Redesigning a minibinder against bacterial thioredoxin

The target is thioredoxin from bacteria, and the binder is a minibinder of 65 residues.

Target sequence: MDDLTSEAFQAGARNPEAVALVVFYAAWCAPSRLQVPVIDRLAEEFRGRVFVGQVNVDTEEALAEEFGARTLPTTVLLAGGEVVEILAGYQQEEFLRSYLDQILQSVAESDPAAPPGSS
Starting binder sequence: RNFIDWKEYFENWVKEQKQLVKDLEEGRYPEGDFSPEELKELAKELKEQNKILEEIYKERWERQQ

Both the structures and the outcomes described here are computed by a structure prediction model, and no experiment has checked them.

The first trial makes three swaps in the starting binder: E16G, E31D and W61A. Glu16, on the first helix, rests against the target's Gln92, while Glu31, in the loop between the helices, and Trp61, near the end of the second helix, have no steady contact. Predicted binding with E16G, E31D and W61A improves, and all three join the template. Asp31 now sits against the target's Pro37 and forms a salt bridge with its Arg41. Gly16 largely lets go of Gln92, and Ala61 touches nothing. The new charge pairing may help, but the trial cannot separate the three swaps.

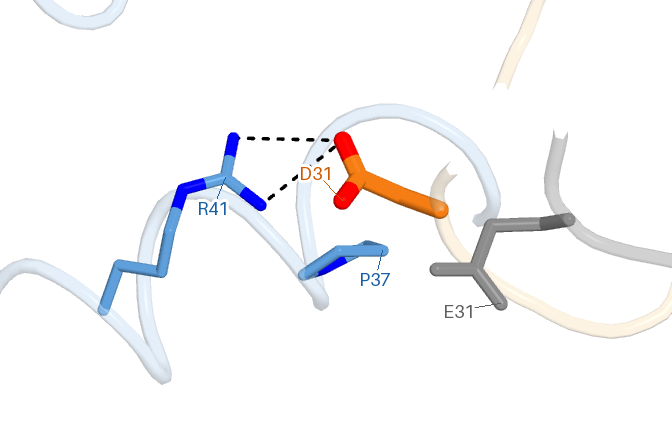
Close-up of E31D with the target's Pro37 and Arg41; the old side chain is gray, the new one orange and the target's residues blue. The close-ups each come from a single predicted structure, whose polar contacts are dashed; some don't hold up in repeat predictions, and the text doesn't count them.

The next trial combines F3L, E38R and R60D. Phe3, in the N-terminal loop, packs against the target's Val84, Tyr99, Gln102, Ile103 and Ser106. Glu38 lies near the target's Arg33, and Arg60 forms a salt bridge with its Glu85. With F3L, E38R and R60D, predicted binding comes out weaker than for the template, which stays unchanged. Leu3 keeps only Tyr99 and Ile103, Arg38 places like charge beside Arg33, and Asp60 loses the salt bridge. Each change looks unfavorable, though their shares of the loss are unknown.

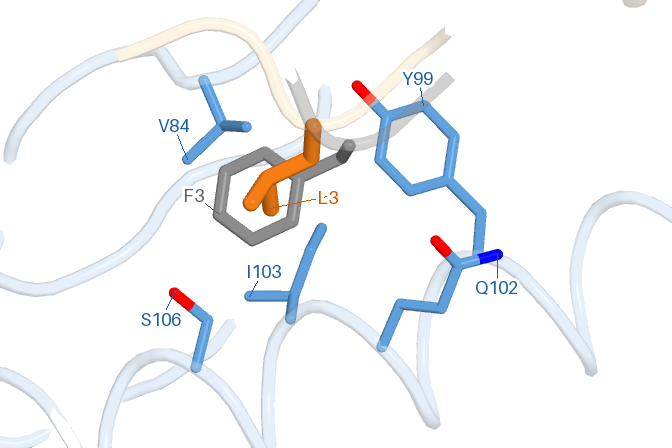
Close-up of F3L with the target's Val84, Tyr99, Gln102, Ile103 and Ser106.

Q17H is tried alone. Gln17, on the first helix, hydrogen-bonds to the target's Gln92. After Q17H, the binder likely binds as before, and the template keeps Gln17. His17 instead hydrogen-bonds to the backbone of the target's Tyr90 and packs on Tyr90 and Gln92. One polar side chain seems to stand in for another here.

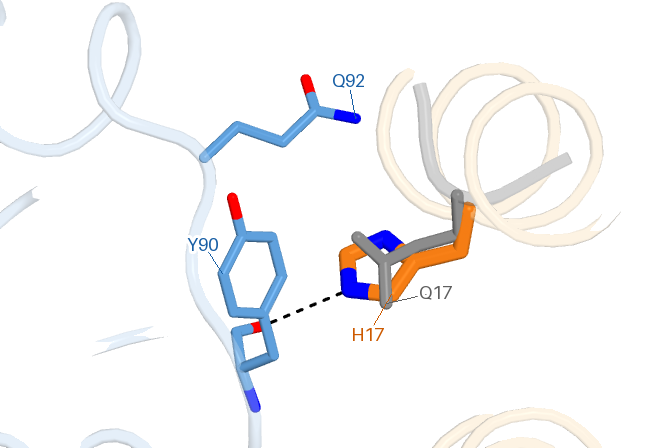
Close-up of Q17H with the target's Tyr90 and Gln92.

R1K concerns the first residue of the binder, where Arg1 has no steady contact with the target. Computed for R1K: unaltered binding to the target, so Arg1 stays. Lys1 makes no steady contact either, and it carries the same positive charge, which probably explains why so little changes.

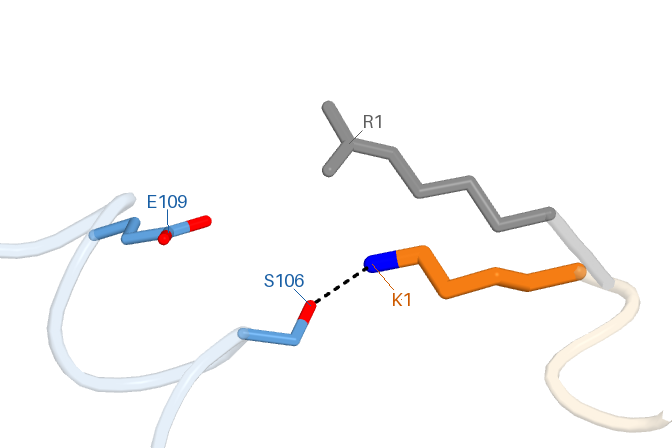
Close-up of R1K with the target's Ser106 and Glu109.

I4M falls in the N-terminal loop, where Ile4 packs on the target's Phe95 and Tyr99. Once I4M is introduced, the interaction between this binder and the target is predicted to persist unaltered, and the template retains Ile4. Met4 covers the same two aromatic residues, although neighboring Phe3 gives up its packing on Val84, Tyr99 and Gln102. Swapping one hydrophobic side chain for another probably preserves the main character of this contact.

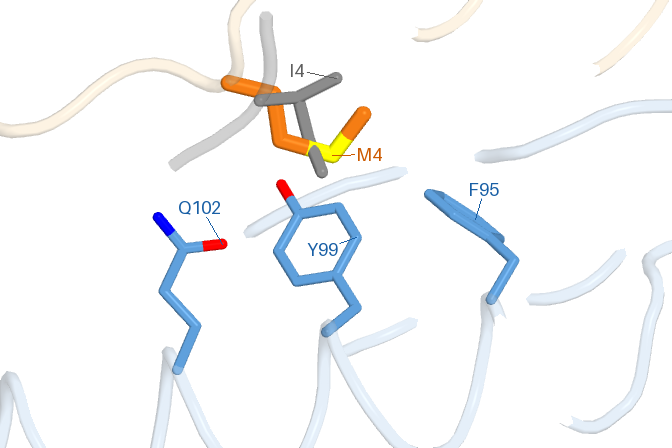
Close-up of I4M with the target's Phe95, Tyr99 and Gln102.

G16R and Q17W are made together on the first helix. Gly16 lies close to the target's Gln92 with little real contact, and Gln17 hydrogen-bonds to that same residue. With G16R and Q17W, the binder appears, by prediction, to bind the target less tightly, and neither swap is kept. Arg16 gains a salt bridge with the target's Glu94, packs on Gln92 and Glu94, and hydrogen-bonds to Gln92 through its backbone. Trp17, however, has only slight contact with Gln92, and the binder's Trp6 no longer packs on Leu87. Losing a polar partner at position 17 may outweigh the added charge pair, but the swaps are not separated.

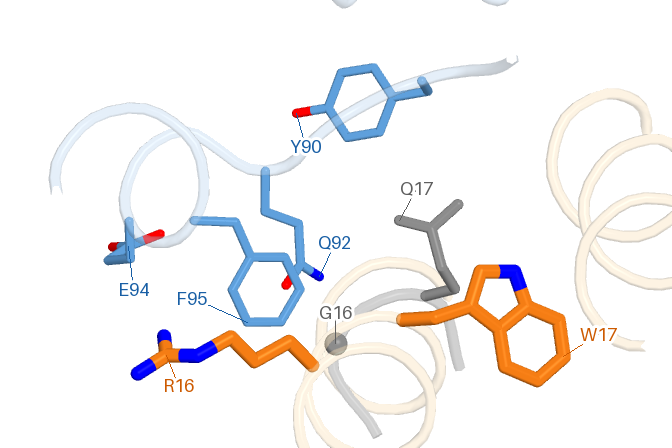
Close-up of G16R and Q17W with the target's Tyr90, Gln92, Glu94 and Phe95.

Another trial brings in W6F, L53Q and Y57Q. Trp6, on the first helix, packs on the target's Glu85 and Leu87. On the second helix, Leu53 packs on Ala88 and Gly89, while Tyr57 hydrogen-bonds to the backbone of Ala88 and to Gln91. Predicted binding with W6F, L53Q and Y57Q worsens, and the template stands. Phe6 is left with faint contact to Glu85 and Tyr99. Gln53 gains a hydrogen bond to the backbone of Ala88 but loses the packing, and Gln57 loses both of its hydrogen bonds. The loss of hydrophobic and aromatic surface is a likely cause, shared among the three in unknown proportion.

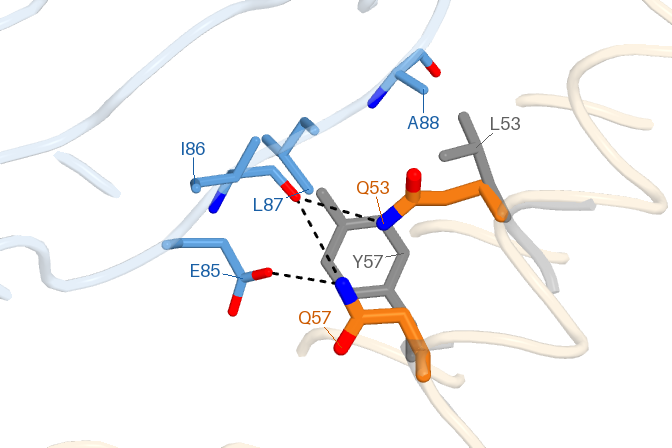
Close-up of L53Q and Y57Q, with the old binder laid onto the new pose, and the target's Glu85, Ile86, Leu87 and Ala88.

L42A is a single swap on the second helix, where Leu42 packs on the target's Ala30 and Leu34. With L42A, predicted binding comes out stronger than for the template, and Ala42 is carried forward. The smaller side chain still reaches both target residues. Nearby, Tyr29 gains a hydrogen bond to the target's Tyr90 and Phe34 packs on Leu34, while Gln49 releases Pro31. Less bulk at position 42 may let the surrounding side chains settle better.

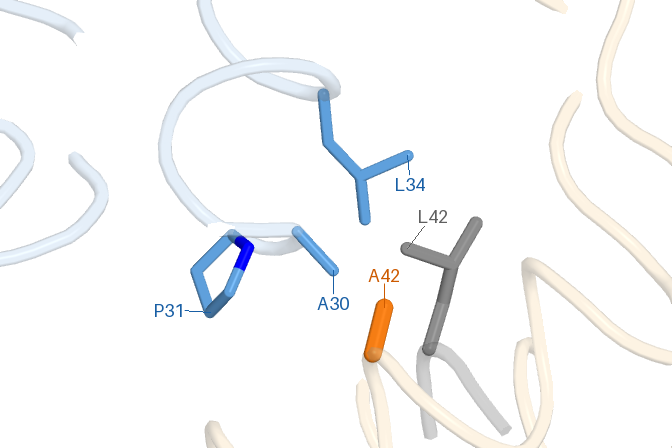
Close-up of L42A with the target's Ala30, Pro31 and Leu34.

Y29F removes a single hydroxyl group in the loop between the helices. Tyr29 packs on the target's Leu34 and hydrogen-bonds to that residue's backbone and to Tyr90. After Y29F, the binder likely binds as before, and Tyr29 remains. Phe29 loses both hydrogen bonds but still packs on Leu34, which suggests that the aromatic ring matters more than the hydroxyl here.

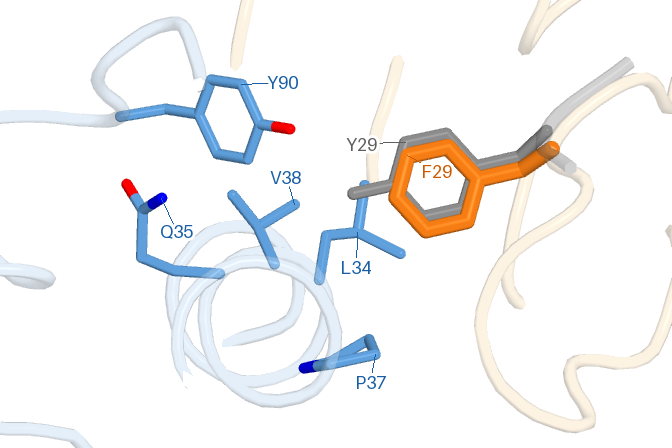
Close-up of Y29F with the target's Leu34, Gln35, Pro37, Val38 and Tyr90.

N50L alters the second helix at a point where Asn50 has no steady contact with the target. Computed for N50L: unaltered binding to the target, and Asn50 stays. Leu50 finds no contact either. Elsewhere, Gln17 loses its hydrogen bond to Gln92, while Trp13 gains one to the backbone of Tyr90 and Glu41 packs on Ala30. A position this far from the target probably has little direct influence.

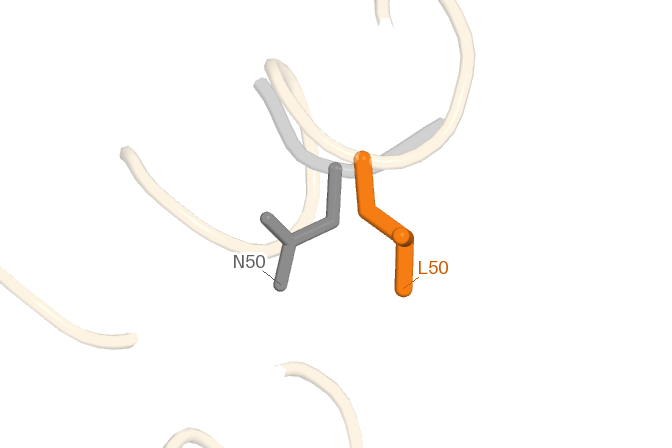
Close-up of N50L, where no target residue is close enough to be drawn.

D31E and E45F are tried as a pair. Asp31 packs on the target's Pro37 and pairs with Arg41; Glu45, on the second helix, packs on Pro31 and hydrogen-bonds to the backbone of Ala30. Once D31E and E45F are introduced, the interaction between this binder and the target is predicted to persist unaltered, and the template keeps the old residues. Glu31 preserves the salt bridge, as its matching charge would suggest. Phe45 loses the hydrogen bond but still packs on Pro31, while Ala42 shifts from Ala30 and Leu34 to Pro31.

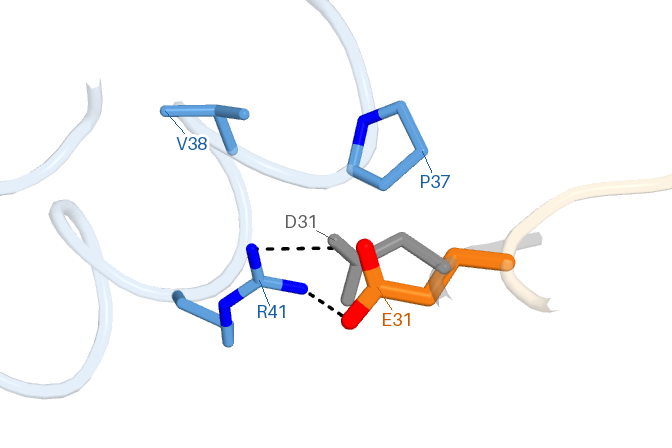
Close-up of D31E with the target's Pro37, Val38 and Arg41.

F34I and Y57R come next. Phe34, in the loop before the second helix, packs on the target's Arg33, Leu34 and Pro37, and Tyr57 hydrogen-bonds to Gln91 and to the backbone of Ala88. With F34I and Y57R, the binder appears, by prediction, to bind the target less tightly, and both are dropped. Ile34 has only slight contact with Leu34. Arg57 keeps the bond to Ala88 but loses the one to Gln91. Both swaps remove an aromatic ring, a plausible shared reason, though neither is tested alone.

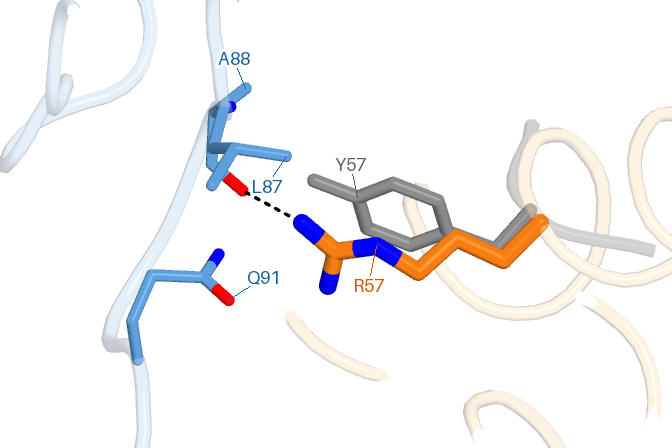
Close-up of Y57R with the target's Leu87, Ala88 and Gln91.

I4V and Q17H are now combined. Ile4 packs on the target's Phe95 and Tyr99, and Gln17 hydrogen-bonds to Gln92. Predicted binding with I4V and Q17H improves, and both enter the template. Val4 holds the same two aromatic residues, and His17 hydrogen-bonds to the backbone of Tyr90. Q17H alone made no difference earlier, when position 42 was still leucine, so the gain may come from valine, from the pairing or from the changed background. The contacts do not settle which.

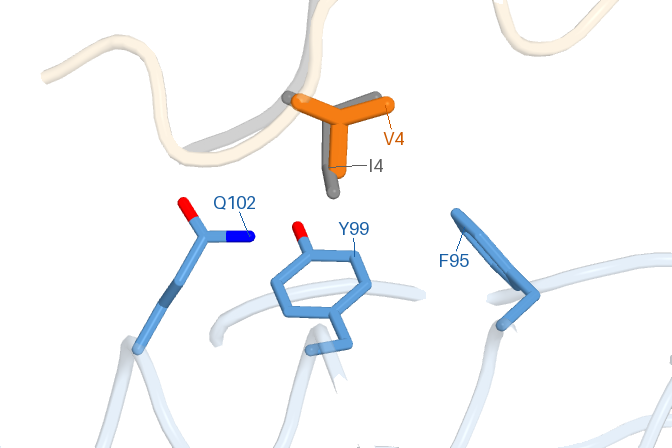
Close-up of I4V with the target's Phe95, Tyr99 and Gln102.

R1Q returns to the first residue, where Arg1 is only loosely near the target's Ser106. With R1Q, predicted binding comes out about equal to the template, which keeps Arg1. Gln1 does hydrogen-bond to Ser106, but a single polar contact at the chain's end probably adds little.

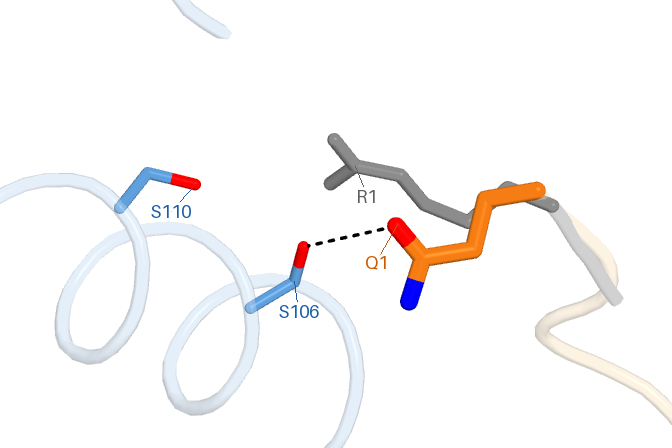
Close-up of R1Q with the target's Ser106 and Ser110.

E41Q and E54K both change charge on the second helix. Glu41 has slight contact with the target's Ala30, and Glu54 has none that is steady. After E41Q and E54K, the binder is predicted to bind more tightly, and both swaps are carried forward. Gln41 and Lys54 touch the target no more than their predecessors did. The binder's Glu38 gains a salt bridge with Arg33, but the direct contacts of the swapped residues do not explain the result.

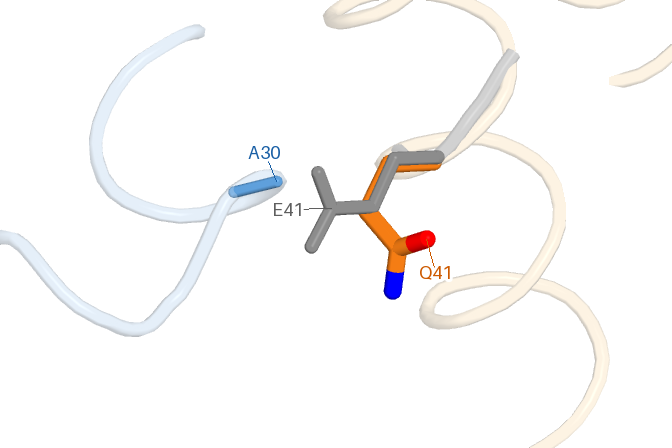
Close-up of E41Q with the target's Ala30.

V4F and A42I add bulk at two positions changed earlier. Val4 packs on the target's Phe95 and Tyr99, and Ala42 on Ala30 and Leu34. Computed for V4F and A42I: much weaker binding to the target, so Val4 and Ala42 stay. Phe4 keeps Tyr99 but trades Phe95 for Gln102. Ile42 packs on Ala30, Pro31 and Leu34, yet Trp6 loses Phe95, Phe34 loses Pro37, and Phe3 loses its backbone hydrogen bond to Gln102. Crowding is a likely cause, though either swap could be responsible.

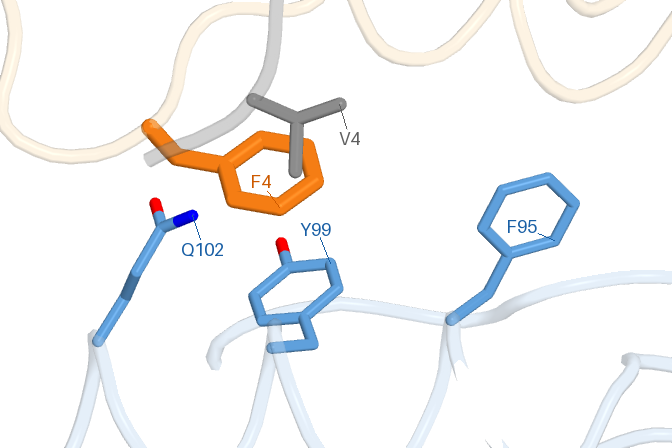
Close-up of V4F with the target's Phe95, Tyr99 and Gln102.

W13M replaces a large aromatic residue on the first helix; Trp13 has no steady contact with the target. Once W13M is introduced, the interaction between this binder and the target is predicted to strengthen, and Met13 joins the template. Met13 itself only grazes Gln92. Around it, His17 packs on Gln92, Gln49 hydrogen-bonds to the backbone of Tyr90 and Leu53 packs on Gly89, while Tyr29, Phe34 and Ala42 each lose a contact. This mixed picture does not clearly explain the gain.

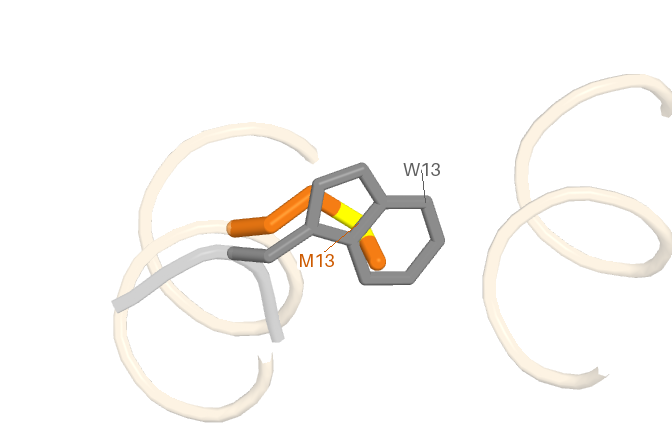
Close-up of W13M, where no target residue is close enough to be drawn.

That template is the overall best design, predicted to bind far better than the starting one. It carries E16G, E31D, W61A, L42A, I4V, Q17H, E41Q, E54K and W13M.

Final binder sequence: RNFVDWKEYFENMVKGHKQLVKDLEEGRYPDGDFSPEELKQAAKELKEQNKILKEIYKERAERQQ

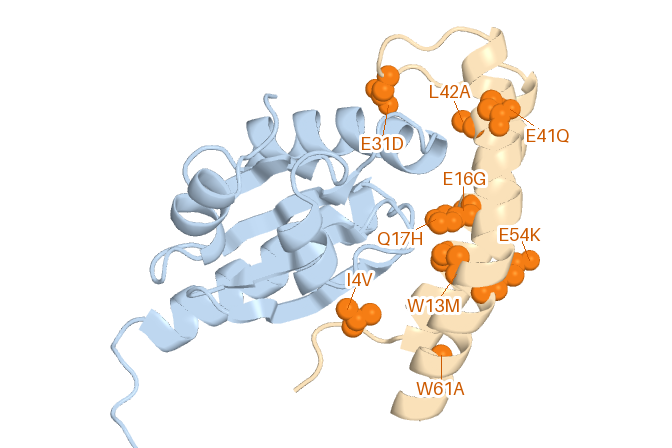
The whole final complex, with the target pale blue, the binder pale orange and the side chains that differ from the start shown as orange spheres.

Taken together, the predictions favor a binder that lays hydrophobic and aromatic side chains over this face of thioredoxin and adds a few well-placed polar and charged partners. Near the target's Phe95 and Tyr99, position 4 wants a modest hydrophobic residue: isoleucine, valine and methionine all serve, while phenylalanine appears only in a pair that fares far worse. Phe3 and Trp6 supply broad packing beside it, and their smaller replacements occur only in losing combinations. Against the target's Ala30 and Leu34, position 42 favors alanine, the clearest single lesson here, since that swap was tested alone and its contacts offer a plausible reason. Position 29 needs an aromatic ring more than a hydroxyl, and Phe34 and Tyr57 are also best left aromatic, with less certainty because their swaps came in groups.

Along the target's strand and loop from Glu85 to Gln92, Leu53 offers packing, Gln49 and Tyr57 offer hydrogen bonds, and position 17 suits a polar glutamine or histidine better, it seems, than tryptophan. Charge should complement the target: an acid at position 31 for Arg41, Glu38 near Arg33, and Arg60 for Glu85. What to avoid is extra bulk at position 42, like charge facing Arg33, and the loss of several packing residues at once. Positions 1 and 50 tolerate the changes tried, so they offer little leverage. The predicted benefits seen with E41Q, E54K and W13M are a reminder that direct contacts do not account for everything.